Plasmid stabilization protein from Bacteroidota poses an awkward chemical problem: hydrophobic side chains lie among acidic and basic ones, so a binder must cover the former without stranding the charges of the latter. The binder here was a nanobody. Target and binder were modelled together, so every structure and binding outcome is a prediction, not a measurement. Numbering runs sequentially along each chain, with no antibody scheme, and all edits are in the binder.

Target sequence: MKIVWTDFAIENLKIIFDYYATKANRKVAHKIRKQILNSIKQLIKNPESGQLEFYLEQLALNHRYILTKNYKIIYRMIDNKIVISDIFDVRQNPIKMNNEDRNKL

Starting nanobody: QVQLQESGGGLVQAGGSLRLSCAASRSISSFFDVNWYRQPPGMQRELVATIYSGGGTNYADSVKGRFTISRDRARNTVYLQMNSLKPEDTGVYYCNAERLPSTSVRVYDYWGQGTQVTVSS

D33N, in CDR1, was predicted to reduce affinity relative to the starting design. It swapped a carboxylate for a neutral amide, but neither molecule could be docked reliably, so contacts offered no explanation.

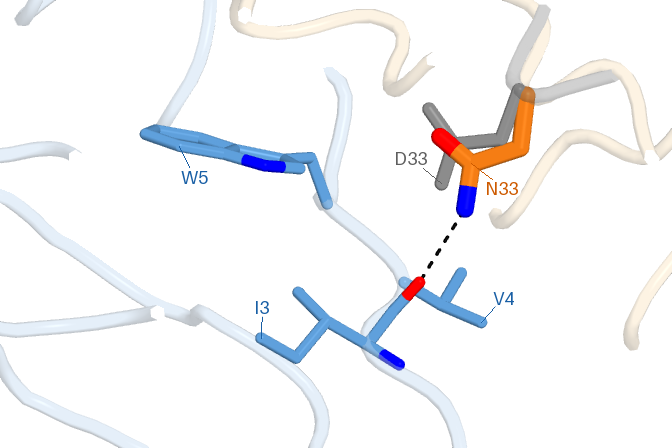
D33N with target I3, V4 and W5, the old side chain in gray, the new in orange and target residues in blue. Throughout, dashed lines are the polar contacts of just the one model drawn; only those that persist from model to model count as bonds in the text.

N58K+L100E+S102D was expected to weaken binding. It added a positive charge to CDR2 and negative charges to CDR3, and the binding mode stayed unresolved. The starting design remained the current lead.

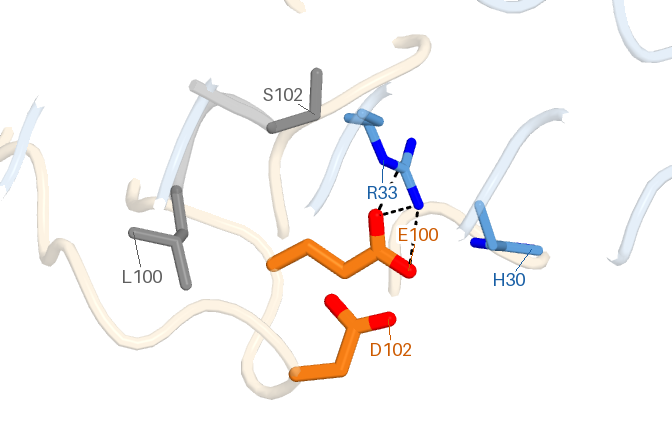
L100E and S102D with target H30 and R33.

With Y52W, in CDR2, predicted binding went up. A credible pose emerged, with the indole lying against target K14, I15 and D18 and hydrogen bonding to D18. The broader ring plausibly gave the loop more surface to settle on. This candidate became the current lead.

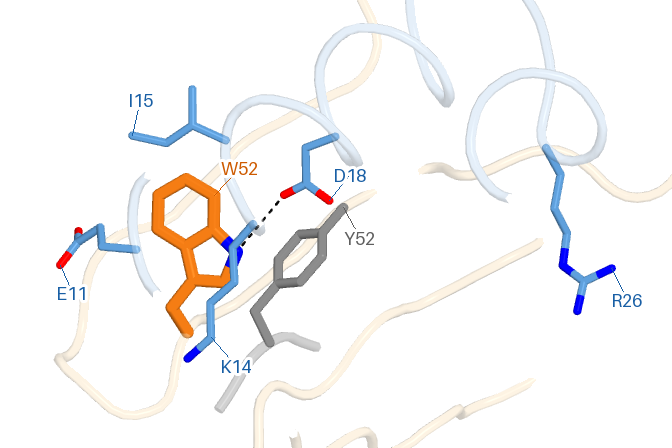
Y52W with target K14, I15 and D18.

The complex bearing E98T+L100H was likely much looser than the current lead's. In CDR3, E98 had formed a salt bridge with target R33, and L100 had rested on target W5. Threonine lacks that charge and histidine is more polar than leucine; either could explain why the pose became uncertain.

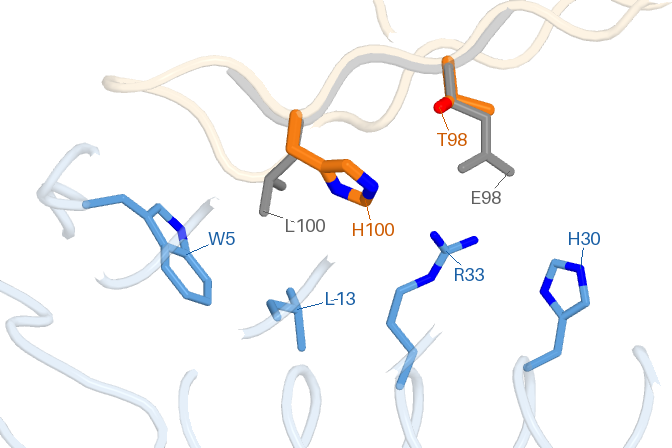
E98T and L100H, superposed on the earlier pose, with target W5, H30 and R33.

Modelled binding by W52Y+G54I+S102Y resembled that of the current lead. Y52 kept target K14 and D18 but lost I15, while I54 reached target E11, which glycine had not. Y102 retained serine's backbone hydrogen bond to target W5, added contact with W5, D7 and I10, and hydrogen bonded to D7. Gains and losses may have cancelled, and the edits were not kept.

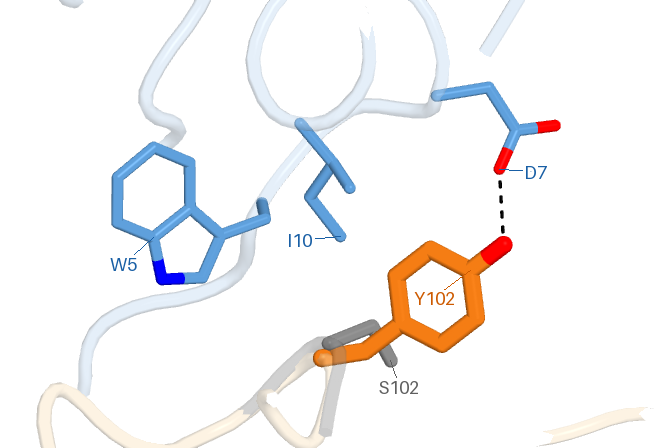
S102Y with target W5, D7 and I10.

L100M+S102R was predicted to enhance affinity greatly, and became the current lead. The flexible methionine reached target L37 as well as W5. R102 kept the backbone pairing with W5, lay along target D7 and I10, and formed a salt bridge with D7 that serine could not.

The pose also shifted. In CDR1, F32 gained target L13 and K14, the S29 backbone bonded to K14, and D33 traded K14 for target R26, while W52 now sat against target A21 and R26. Neither edit can take sole credit.

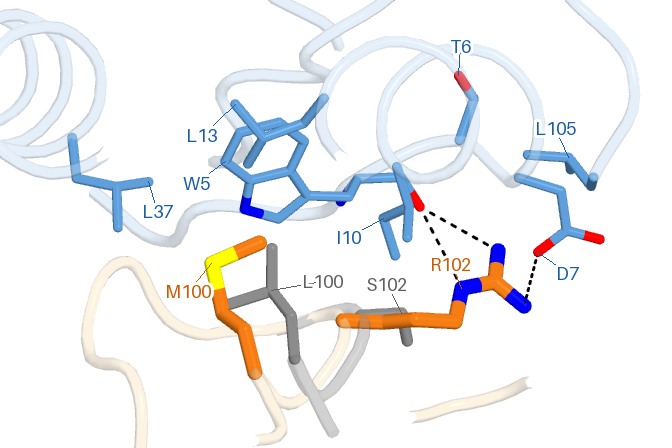
L100M and S102R with target W5, D7, I10 and L37.

G54R was expected to weaken binding severely. The glycine backbone had hydrogen bonded to target D18; arginine instead made salt bridges with target D7 and E11. The binder moved, and S29 and F32 lost their hold on target K14, F32 also leaving L13. The new ion pairs apparently came at the price of a better overall fit.

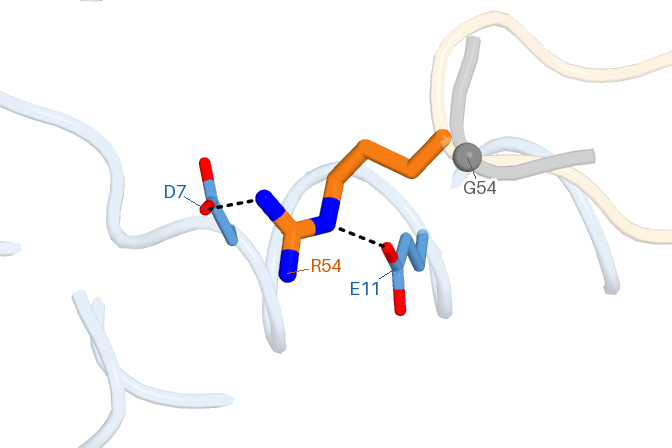
G54R with target D7 and E11.

With W52Y+G54R, predicted binding fell steeply. R54 paired with target E11, and the ring at 52 left target A21 and R26 for K14, I15 and D18. The same CDR1 contacts disappeared as with G54R alone, suggesting that arginine again drove the displacement.

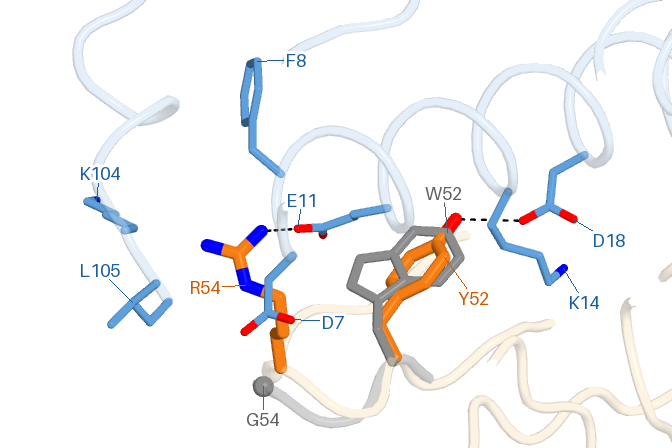
W52Y and G54R with target D7, E11, K14 and D18.

The complex with S30H+W52T+V105I was likely far looser. H30 lost serine's glancing contact with target K14, and the small T52 met target E11 instead of A21 and R26. I105 touched the same target I3, I40 and K41 as valine. Losing the ring at 52 seemed the likeliest cause, though it was not isolated.

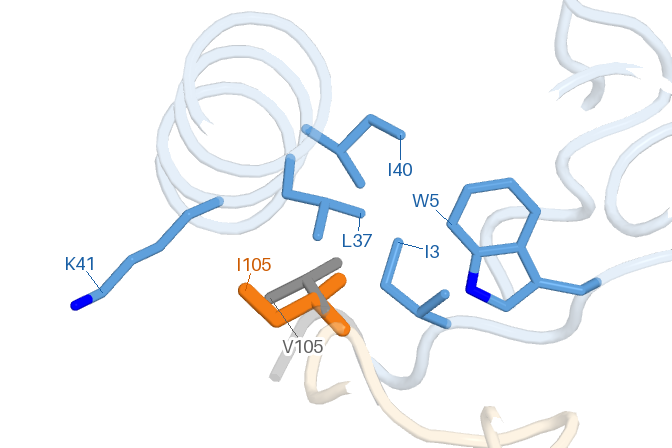
V105I with target I3, I40 and K41.

Computed binding by F31Y+D33W+V107E trailed the current lead's badly, and no dependable pose remained. F31 had only grazed target K14, but D33 had paired with target R26 and V107 had lain against target R33. Replacing the acid with a bulky ring, or the valine with a charge, could each have been costly.

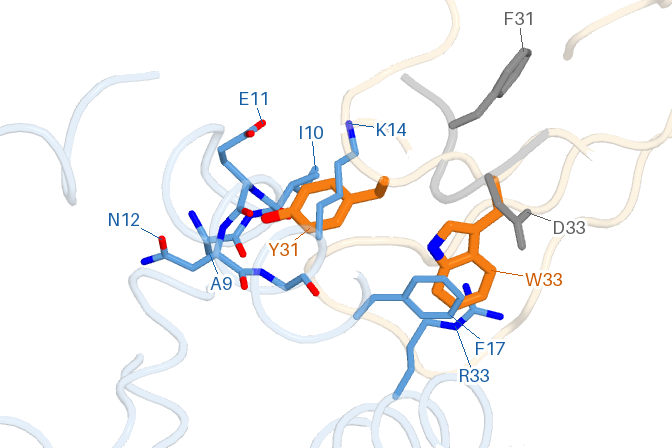
F31Y and D33W, superposed on the earlier pose, with target L13, K14, F17 and R33.

W52Y alone was predicted to reduce affinity sharply. Tyrosine still met target A21 and R26, while binder F32 lost target F17 and M100 picked up target L13. The smaller ring may have unsettled neighbouring packing, but such modest changes hardly explained so large a drop.

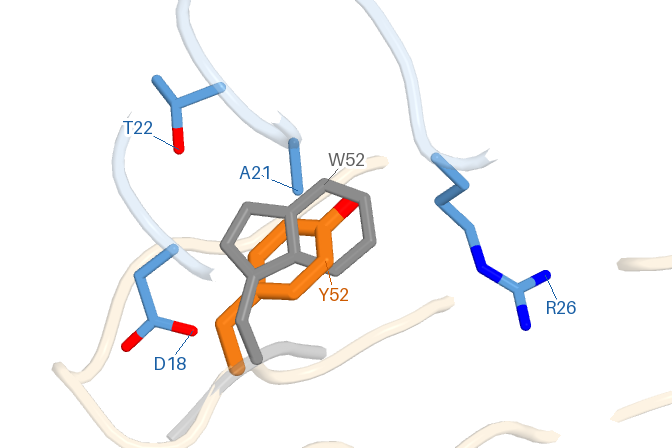
W52Y with target A21 and R26.

E98P+S104Y was expected to weaken binding greatly, and left the pose undefined. Proline removed the salt bridge to target R33 and constrained the backbone. Tyrosine added bulk where the S104 backbone had hydrogen bonded to target W5, possibly crowding that close approach.

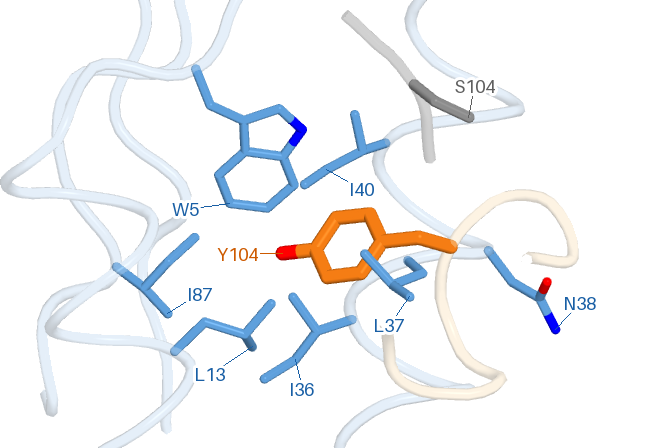
S104Y, superposed on the earlier pose, with target W5, L37 and I40.

With W52Y+M100L+R106E, predicted binding rose, and this candidate became the current lead. R106, in CDR3, had no stable partner, whereas glutamate formed a salt bridge with target K41. Y52 touched target F17 as well as A21 and R26; L100 kept target W5 but gave up L37, and R102 lost target I10. Since W52Y alone had fared poorly, the charge reversal was an appealing explanation, although leucine may also have helped tyrosine fit.

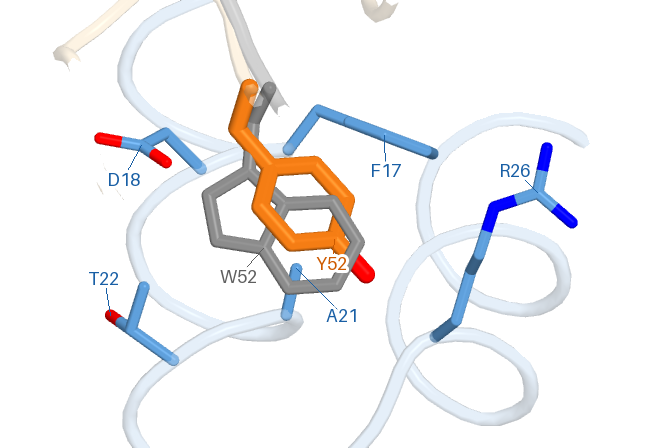
W52Y with target F17, A21 and R26.

The complex carrying G56N+L100K was likely much looser, and could not be placed with confidence. G56, in CDR2, had made no persistent contact, but L100 had covered target W5. Putting a charge on that hydrophobic patch was the more probable liability.

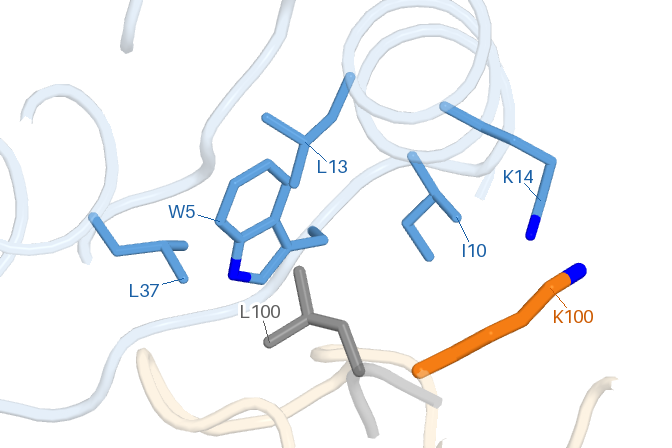
L100K with target W5, I10, L13 and L37.

Modelled binding by F32I+G56R fell far short of the current lead's. F32 had spanned target L13, K14, F17 and R33; isoleucine reached only F17 and R33. R56 gained target D18 and a hydrogen bond to target T22, but Y52 lost target R26 and E98 lost target H30. The new contacts apparently could not repay these losses.

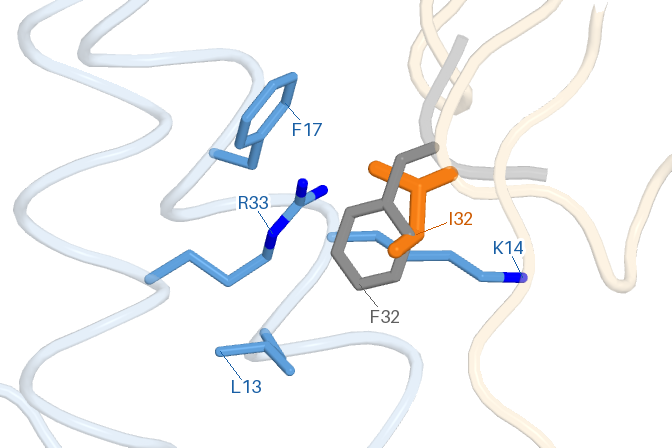
F32I with target L13, K14, F17 and R33.

S29T+Y52R+G54S was predicted to reduce affinity drastically. T29 lost the backbone bond to target K14. R52 abandoned target F17, A21 and R26 for salt bridges with target E11 and D18, and S54 hydrogen bonded to E11 where glycine had brushed D18. Polar contacts seemed a poor substitute for the aromatic packing.

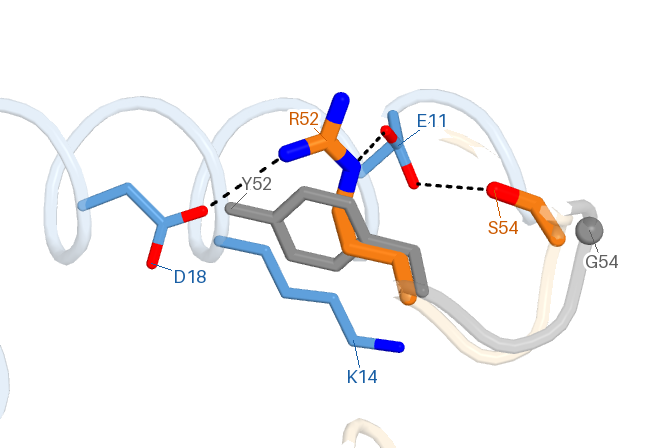
Y52R and G54S with target E11, K14 and D18.

The best design overall was therefore the W52Y+M100L+R106E candidate, with a confidently modelled interface and far stronger predicted binding than the start. Because positions 52 and 100 had reverted, its net change was just S102R+R106E.

Final nanobody: QVQLQESGGGLVQAGGSLRLSCAASRSISSFFDVNWYRQPPGMQRELVATIYSGGGTNYADSVKGRFTISRDRARNTVYLQMNSLKPEDTGVYYCNAERLPRTSVEVYDYWGQGTQVTVSS

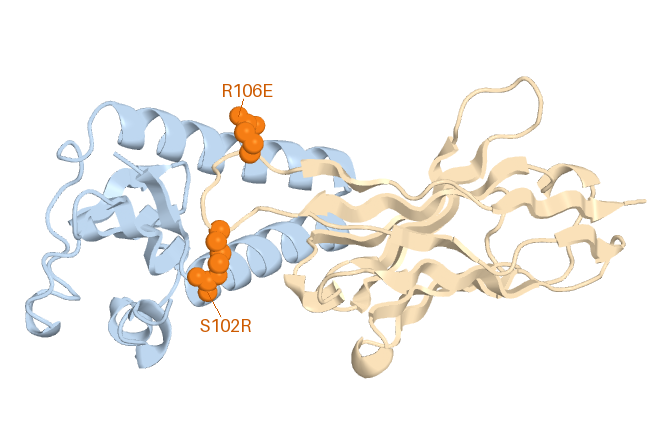
The final complex, target in pale blue and binder in pale orange, with side chains that differ from the start as orange spheres.

The predictions favored a CDR3 that hydrogen bonded to the target's strand at W5 through the backbones of 102 and 104, with leucine or methionine at 100 over W5 and valine at 105 against target I3, I40, K41 and I44. Around this they favored matched charges: binder R102 for target D7, E106 for K41, E98 for R26 and R33, and D33 for R26. Aromatic rings covered the helical face, binder F32 over target L13, K14, F17 and R33, and position 52 over A21 and R26, with the choice of tryptophan or tyrosine depending on the other residues.

They disfavored arginine at 54 and, on evidence from combined edits, polar or charged residues at 100, losing the acid at 98, and non-aromatic residues at 32 or 52. Salt bridges appeared to help when they complemented the existing pose, and to hurt when they drew CDR2 toward target E11.